# A nanobody against the helical face of a DjlA domain protein

The surface this nanobody covered was mostly helical, with aliphatic and aromatic side chains lying among charged ones. It belonged to a co-chaperone DjlA N-terminal domain-containing protein from Acidaminococcus, and the sequence used may be just one domain of it.

Target: MYLRRLSQPAKEVFIDIAKYLCNADGIVDKREEKLLAAYGEELQMTISLDAPQKSLEALATNLNAATDRIQKRIVVFELMGLALVDGTYADEEKAFFKLLGEKLDLRPTFTERCEASIREYMAVQKEIDEVIFG

Starting nanobody: QVQLQESGGGLVQAGGSLRLSCAASGSGFLITEMGWYRQAPGKEREQVAGINSRGSTNYADSVKGRFTISRDNDTVYLQMNSLKPEDTAVYYCAARVYPASAFPFGPLYWGQGTQVTVSS

Structure prediction before any mutation:
Amino acid sequence: MYLRRLSQPAKEVFIDIAKYLCNADGIVDKREEKLLAAYGEELQMTISLDAPQKSLEALATNLNAATDRIQKRIVVFELMGLALVDGTYADEEKAFFKLLGEKLDLRPTFTERCEASIREYMAVQKEIDEVIFG
Amino acid sequence: QVQLQESGGGLVQAGGSLRLSCAASGSGFLITEMGWYRQAPGKEREQVAGINSRGSTNYADSVKGRFTISRDNDTVYLQMNSLKPEDTAVYYCAARVYPASAFPFGPLYWGQGTQVTVSS
């Protein structure tokens, strides 16, 4: 997982963006609680469920301030990984990642390359499962 | 550590119904997808049905219209109607978790299996 390569400020902004992405209706459900708890264990962070949700503009400003070029790419890659593994990567999420990439001054093809690479990895893992267990 | 426990298997006559359930337990992860697989003697294990955390479902062609998968949080169910002798198999609950230890996408975790036998 590339998240461990983030600085502590970058990890905090990553969590804020993950909350934004998962909480479109403003209601913290059981799924979001489990996800945030899992991130807390993985990153060795205390994550507040009560923290106010920030606007996309504020998140992009904070991310630009907290990250270098590589860390920006890590954040986008890992958030897209989350959306794809849950099977929730729809037109709204695609638009979000395109806009986020633009605000981070990432190439338009970067998000497309991330999606393609993650989908290929998922297909390989499913094939390995079939080889072992099928 | 994901732990999966199936129940609801057994012996049933052709045309009958069974309902399987599987409870997943553990902490430190989100369960992203759950599903049911089956393995008949001498055959490969095959996916029967899957469901993601948002409730989106998929089915093998051989069970479509007869089997219904549903999910309540980390418990998954398989309603099996109009059972046929060829549905005889060990049925396995499976789950995928996030985050995965090696990459954002990891292997399936499996239950121990529950036997379903359909007699004519």
């Amino acid at each position: 997982m590339y998240l461990r390569r983030l600085s502590q400020p970058a990890k905090e902004v990553f969590i804020d963006i993950a909350k934004y992405l998962c909480n479109a209706d403003g209601i913290v459900d059981k799924r979001e609680e489990k996800l945030l708890a899992a991130y807390g264990e993985e990153l060795q962070m205390t994550i507040s469920l009560d923290a106010p949700q920030k606007s996309l503009e504020a998140l992009a400003t904070n991310l630009n301030a907290a990250t270098d070029r590589i860390q920006k790419r890590i954040v986008v890659f890992e958030l897209m990984g989350l959306a794809l593994v849950d099977g929730t990567y729809a037109d709204e999420e695609k638009a979000f990642f395109k806009l986020l990439g633009e605000k981070l001054d990432l190439r338009p093809t970067f998000t497309e390359r991330c999606e393609a690479s993650i989908r290929e990895y998922m297909a390989v893992q499913k094939e390995i499962d079939e080889v072992i267990f099928g | 550590q994901v732990q999966l426990q199936e129940s609801g298997g057994g012996l049933v006559q052709a045309g009958g119904s069974l309902r399987l359930s599987c409870a997943a337990s553990g902490s430190g992860f989100l369960i992203t997808e759950m599903g049911w697989y089956r393995q008949a003697p001498g055959k490969e294990r095959e996916q029967v049905a899957g469901i993601n955390s948002r409730g989106s479902t998929n089915y093998a062609d051989s069970v479509k219209g007869r089997f219904t998968i549903s999910r309540d949080n980390d418990t998954v169910y398989l309603q099996m109607n109009s059972l046929k002798p060829e549905d005889t198999a060990v049925y396995y609950c499976a789950a995928r978790v996030y985050p995965a230890s090696a990459f954002p996408f990891g292997p399936l975790y499996w239950g121990q299996g529950t036997q379903v036998t359909v007699s004519s």

All structures were predicted, and every verdict on binding was computed from them rather than measured. Numbering is sequential along each chain, with no antibody scheme applied. Each round tested replacements in the nanobody against the parent, meaning the best design up to that point.

## CDR3 and the helices beneath it

Round 1 tried p.Tyr98Phe. This CDR3 tyrosine rested against target Leu35, Tyr39, Leu82 and Val85 and hydrogen-bonded to Tyr39. The variant was a far poorer predicted binder, and it could not be placed reliably on the target. Phenylalanine keeps the ring but lacks the hydroxyl, which suggests that the hydrogen bond mattered within this otherwise greasy patch.

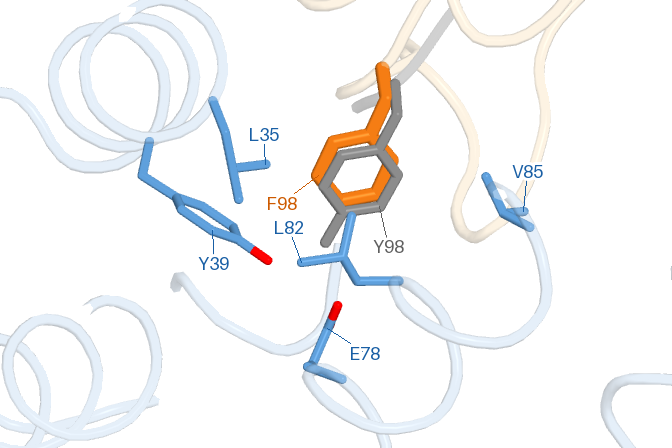
The p.Tyr98Phe replacement near target Leu35, Tyr39, Leu82 and Val85, with the old side chain gray, the new one orange and target residues blue. These views use one predicted model apiece and draw its polar contacts as dashes; the text follows the consensus of the predictions, so the two can differ.

In round 2, p.Arg96Ser removed an arginine that formed a salt bridge with target Asp129. This was expected to hurt, and the model settled on no dependable arrangement. Serine is short and neutral, so loss of the charge pair was the likely cost.

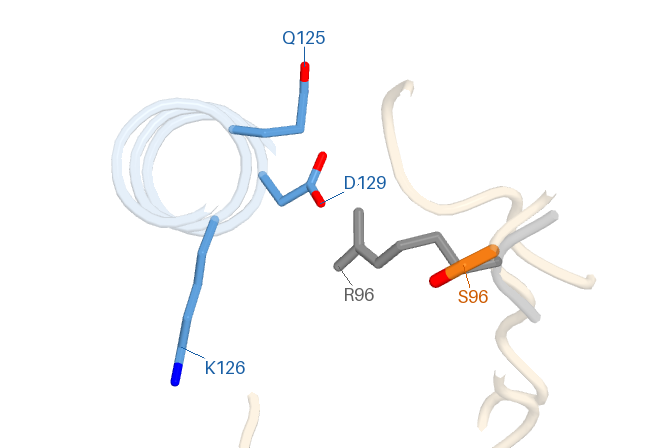
The p.Arg96Ser replacement beside target Gln125, Lys126 and Asp129.

Round 3, p.Ala100Ile, enlarged a CDR3 residue that had no consistent contact with the target. A poorer predicted binder resulted, with an uncertain placement. A bulky, branched side chain may have disturbed the loop, but the contacts offered no explanation.

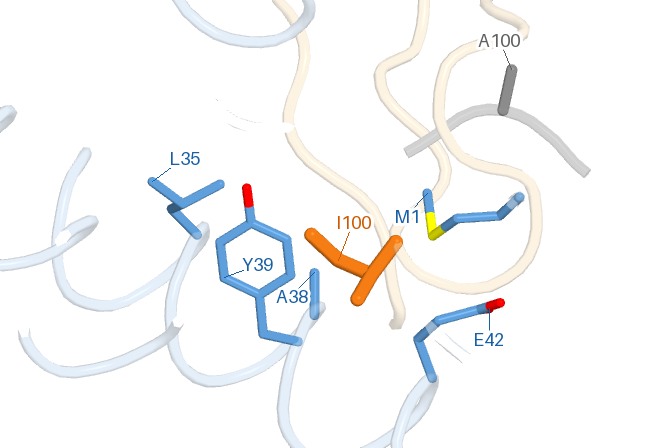
The p.Ala100Ile variant laid onto the parent's pose, near target Met1, Ala38, Tyr39 and Glu42.

Round 4 made p.Leu108Lys, where the leucine lay against target Asp129. The replacement was expected to hurt, and no trustworthy complex emerged. Lysine looks like a natural partner for aspartate, but binder Arg96 already paired with that residue, and another positive charge nearby may have been unwelcome.

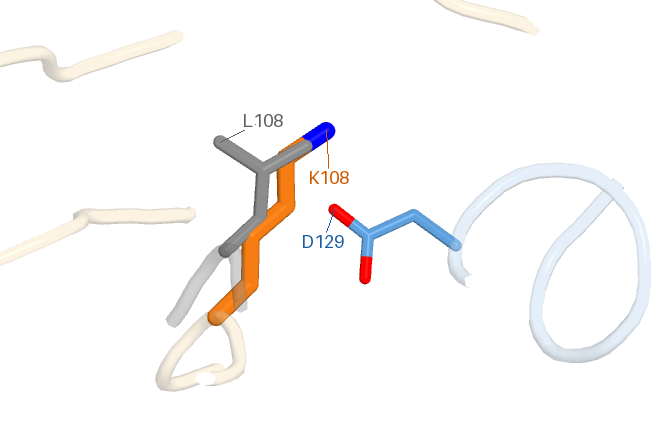
The p.Leu108Lys replacement next to target Asp129.

## The tip of CDR3

Round 5 introduced p.Pro104Phe at a proline that only grazed target Val85. The variant was a better predicted binder and became the parent. Its new ring lay against target Phe77, Gly81, Val85 and Ile118. Since glycine has no side chain, Gly81 probably left a hollow in the helix surface that phenylalanine could fill better than proline.

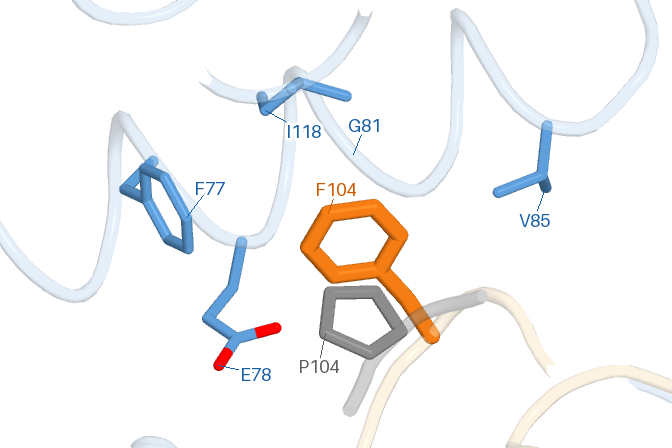
The p.Pro104Phe replacement among target Phe77, Gly81, Val85 and Ile118.

In round 6, p.Ala102Phe replaced an alanine that just brushed target Met1. Predicted binding was essentially unchanged, and the parent was kept. Binder Phe102 made a backbone-to-backbone hydrogen bond with Met1, which needs no particular side chain. The ring apparently found nothing useful to cover in this arrangement.

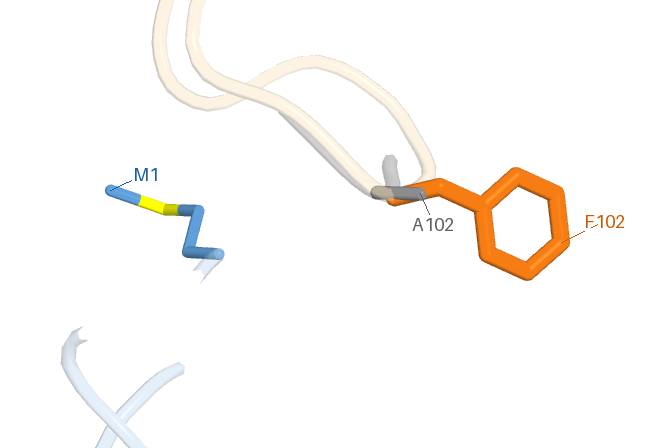
The p.Ala102Phe replacement beside target Met1.

Round 7 tested p.Ala100Gly, with the alanine still making no regular contact. This was expected to hurt badly, and the nanobody's position became unreliable. No side-chain contact accounted for that, although glycine's extra backbone freedom may have unsettled this version of the loop.

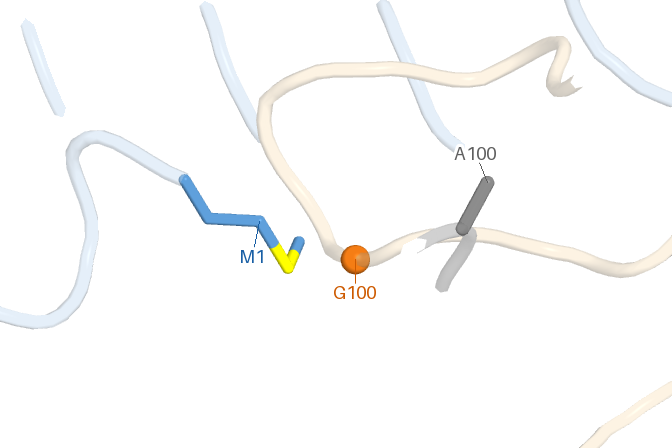
The p.Ala100Gly variant laid onto the parent's pose, near target Met1.

## Contacts spread across the CDRs

Round 8 combined p.Leu30Ala/p.Arg96Gln/p.Pro107Gly. In the parent, Leu30 of CDR1 leaned on target Arg31, while in CDR3 Arg96 paired with target Asp129 and Pro107 touched target Gln125. The combination was a much poorer predicted binder, without a credible docked structure. Losing the salt bridge fitted the serine result in round 2, but two nonpolar side chains were trimmed as well, so the blame could not be divided.

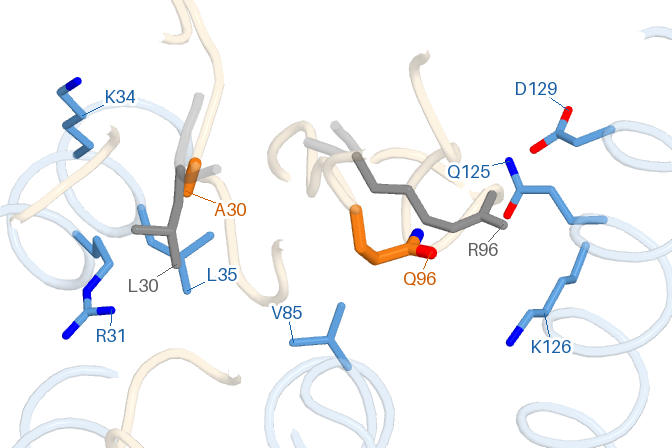
The p.Leu30Ala and p.Arg96Gln replacements, with target Arg31, Lys34, Leu35, Gln125 and Asp129.

Round 9 brought p.Arg54Gly/p.Phe103Ile/p.Pro107Ser. Arg54 in CDR2 sat close to the like-charged target Arg31, Phe103 contacted target Tyr2, Phe77 and Tyr121, and Pro107 met target Gln125. Together the replacements were expected to hurt greatly, and the binding mode was left unresolved. Any relief of charge repulsion was apparently outweighed, perhaps by the loss of an aromatic ring or of proline's rigidity.

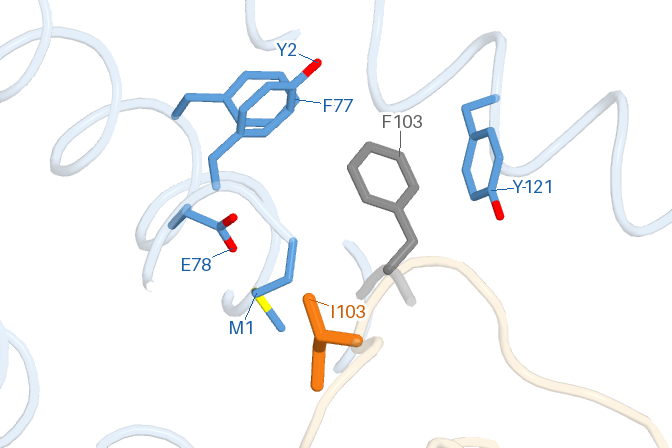
The p.Phe103Ile replacement among target Met1, Tyr2, Phe77, Glu78 and Tyr121.

Round 10 tried p.Leu30Ile/p.Ala100Gly/p.Ala102Phe. Leu30 touched target Arg31, Ala100 had no stable partner, and Ala102 skimmed target Met1. This set was expected to help, and all three replacements passed into the new parent.

The modelled interface had rearranged. Binder Phe102 now occupied the hollow where Phe104 had been, contacting target Phe77, Gly81, Val85, Ile118, Tyr121 and Met122, with a backbone hydrogen bond to Glu78. Binder Ile30 reached target Arg31, Lys34 and Leu35, and Gly100 lightly touched target Leu3, Ala38, Tyr39 and Glu42. The backbones of binder Ile31 and Phe103 gained hydrogen bonds to target Arg31 and Tyr121, respectively.

Binder Arg71 took the place of Arg54 as the like charge near target Arg31. Contacts of binder Arg45 with target Gly134 and binder Pro99 with target Met1 disappeared.

On their own, the glycine had been expected to hurt badly and the phenylalanine had been neutral. Possibly the glycine allowed a loop shape that paid off only when the ring was there to anchor it. The isoleucine was never tested alone, however, so the credit belonged to the combination.

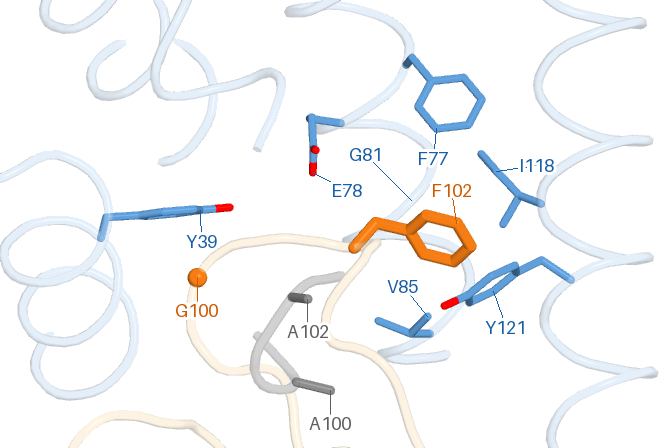
The p.Ala102Phe and p.Ala100Gly replacements, with the old binder laid onto the new pose, near target Tyr39, Phe77, Gly81, Val85 and Tyr121.

## CDR1 and neighboring CDR3 residues

Round 11, p.Ile30Val, shortened the side chain lying against target Arg31, Lys34 and Leu35. Removing that one carbon gave a far poorer predicted binder. Valine still touched Lys34 and Leu35 but no longer Arg31, and the backbone hydrogen bond from binder Ile31 to target Arg31 vanished. Binder Tyr98 also lost its packing against target Tyr39, as did binder Phe102 against target Val85. The longer side chain probably helped seat both loops.

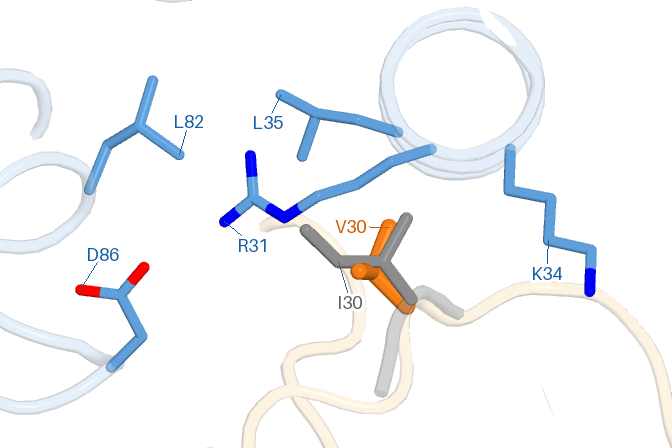
The p.Ile30Val replacement beside target Arg31, Lys34 and Leu35.

Round 12 made p.Ile30Gly/p.Thr32Ala/p.Tyr98Arg. Ile30 covered target Arg31, Lys34 and Leu35, Thr32 touched target Val85, and Tyr98 held its hydrophobic patch and its hydrogen bond to target Tyr39. The set was expected to hurt severely.

Binder Gly30 made no lasting contact, Ala32 hardly reached target Val85, and Arg98 formed a salt bridge with target Asp86. Binder Phe29 moved onto target Leu35, Ala38 and Tyr39, but Ile31 lost its backbone bond and Phe102 slipped off target Gly81 and Val85. The new contacts apparently could not make up for so much lost packing, though no single replacement could be blamed.

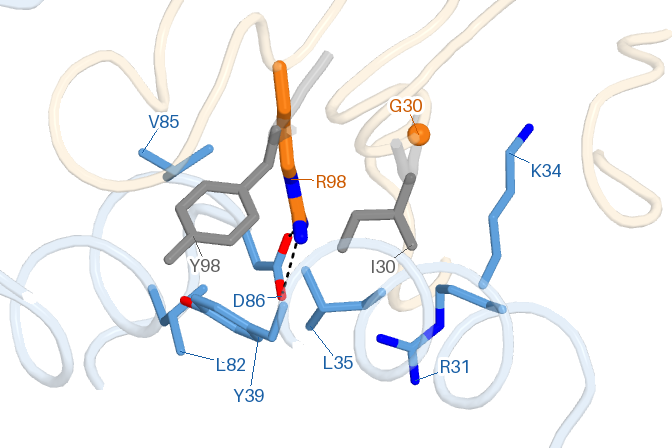
The p.Tyr98Arg and p.Ile30Gly replacements, with target Arg31, Leu35, Tyr39, Val85 and Asp86.

In round 13, p.Phe102Asn replaced the ring that filled the hollow around target Phe77, Gly81, Val85, Ile118, Tyr121 and Met122. The variant was a much poorer predicted binder and could not be docked with any certainty. A small polar amide is a poor match for those nonpolar walls, and the result suggested that the rearranged loop depended on the ring.

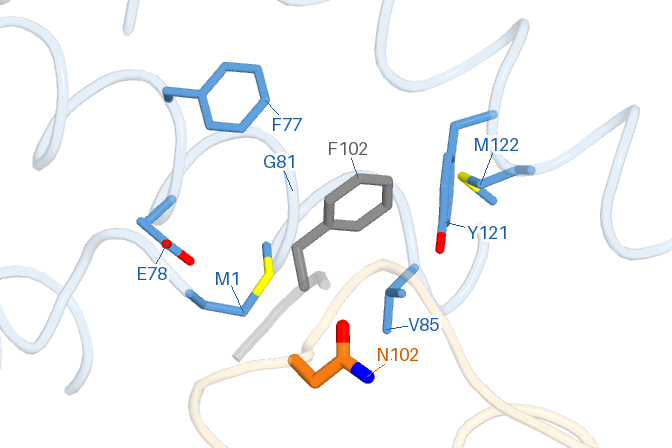
The p.Phe102Asn replacement among target Phe77, Gly81, Val85, Tyr121 and Met122.

Round 14 tested p.Thr32Ile on the CDR1 threonine that touched target Val85. Isoleucine was expected to help, and this variant became the parent. Its contact was still with Val85, so the gain probably came from a better match to the same partner. Isoleucine keeps threonine's branching while exchanging the hydroxyl for more hydrocarbon.

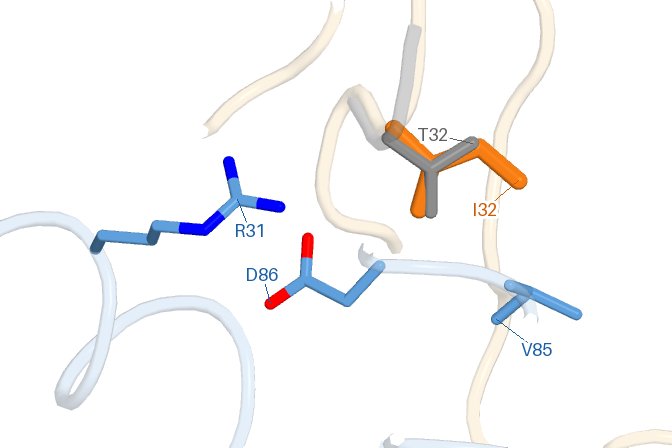
The p.Thr32Ile replacement near target Arg31, Val85 and Asp86.

## Aromatic contacts and the CDR2 edge

Round 15 tried p.Phe103Met. The phenylalanine lay against target Met1, Tyr2, Phe77 and Glu78, and its backbone hydrogen-bonded to Tyr121. The variant was neither a better nor a poorer predicted binder, so the parent stayed. Methionine kept the backbone bond and touched target Met1, Tyr2, Phe77 and Tyr121, while binder Phe105 gained contact with Tyr121. A long, flexible nonpolar chain seemed able to stand in for the ring.

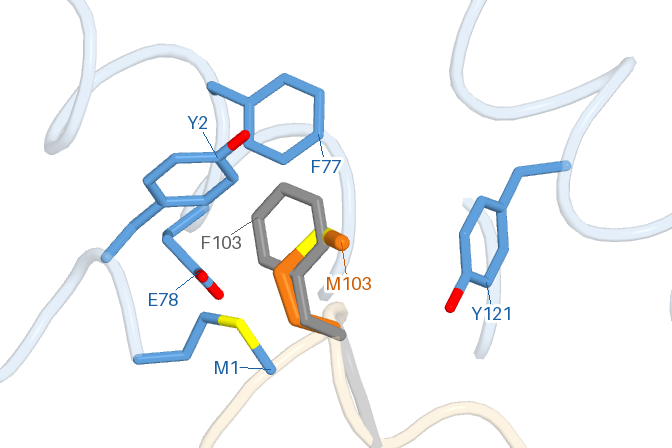
The p.Phe103Met replacement among target Met1, Tyr2, Phe77 and Tyr121.

Round 16 made p.Tyr98Leu, with the tyrosine still contacting target Leu35, Tyr39, Leu82 and Val85 and hydrogen-bonding to Tyr39. A far poorer predicted binder came out. Leucine retained only Leu35 and Val85, and the loop tip shifted. Binder Phe102 lost target Phe77 and its backbone bond to Glu78, bonding to the Met1 backbone instead. Binder Ser101 also lost its bond to target Glu78, and Phe104 returned to target Gly81 and Val85. Taken with round 1, this suggested that hydrophobicity alone was insufficient at position 98.

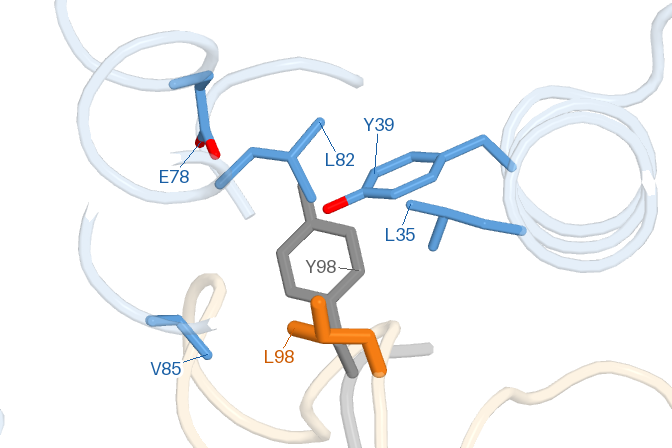
The p.Tyr98Leu replacement among target Leu35, Tyr39, Leu82 and Val85.

In round 17, p.Arg54Gly removed a CDR2 side chain that rested on target Thr88. This was expected to hurt, and the parent was retained. The glycine made only slight contact with target Asp86. Arginine's long chain had probably provided useful cover for this target loop, and with its earlier approach to target Arg31 already gone, there was little repulsion to relieve.

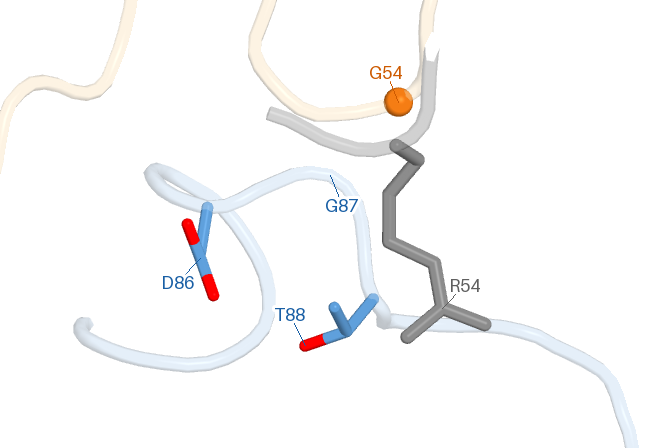
The p.Arg54Gly replacement beside target Asp86, Gly87 and Thr88.

## The whole interface

The best design came from round 14 and carried p.Leu30Ile/p.Thr32Ile/p.Ala100Gly/p.Ala102Phe/p.Pro104Phe. It was a far better predicted binder than the starting nanobody, although its modelled interface was only moderately confident.

Final nanobody: QVQLQESGGGLVQAGGSLRLSCAASGSGFIIIEMGWYRQAPGKEREQVAGINSRGSTNYADSVKGRFTISRDNDTVYLQMNSLKPEDTAVYYCAARVYPGSFFFFGPLYWGQGTQVTVSS

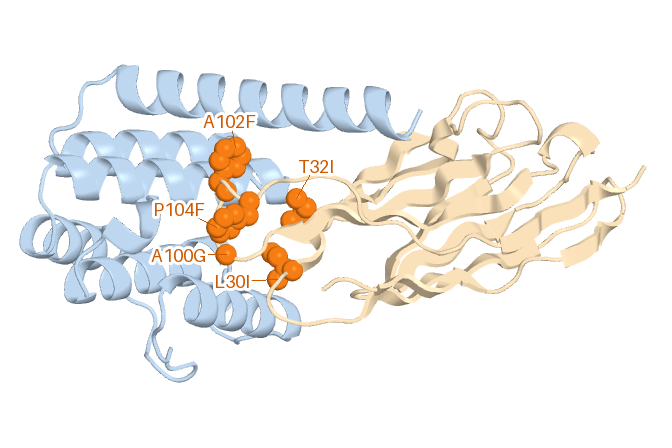
The whole final complex, with the target pale blue, the binder pale orange and side chains that differ from the start shown as orange spheres.

## What this target wanted

The predictions favored a large hydrophobic ring in the hollow over target Gly81. Binder Phe102 supplied it in the final design, with Phe104 now against target Met1 and Glu42. They also favored tyrosine at binder position 98, covering target Leu35, Leu82 and Val85 while hydrogen-bonding to Tyr39. In CDR1, isoleucine suited both position 30, against target Arg31, Lys34 and Leu35, and position 32, against target Val85. Binder position 103 accepted phenylalanine or methionine.

Around that core, the models preferred binder Arg96 paired with target Asp129 and binder Arg54 over target Thr88. Binder Ser53 hydrogen-bonded to target Arg31 and Asp86, and binder Asp74 paired with target Lys34, but neither was varied.

The predictions argued against removing the hydroxyl at binder position 98, shortening position 30, putting a small polar residue at 102 or adding lysine at 108. Glycine at 100 was favored only in the company of Ile30 and Phe102, so those replacements were best treated as a unit.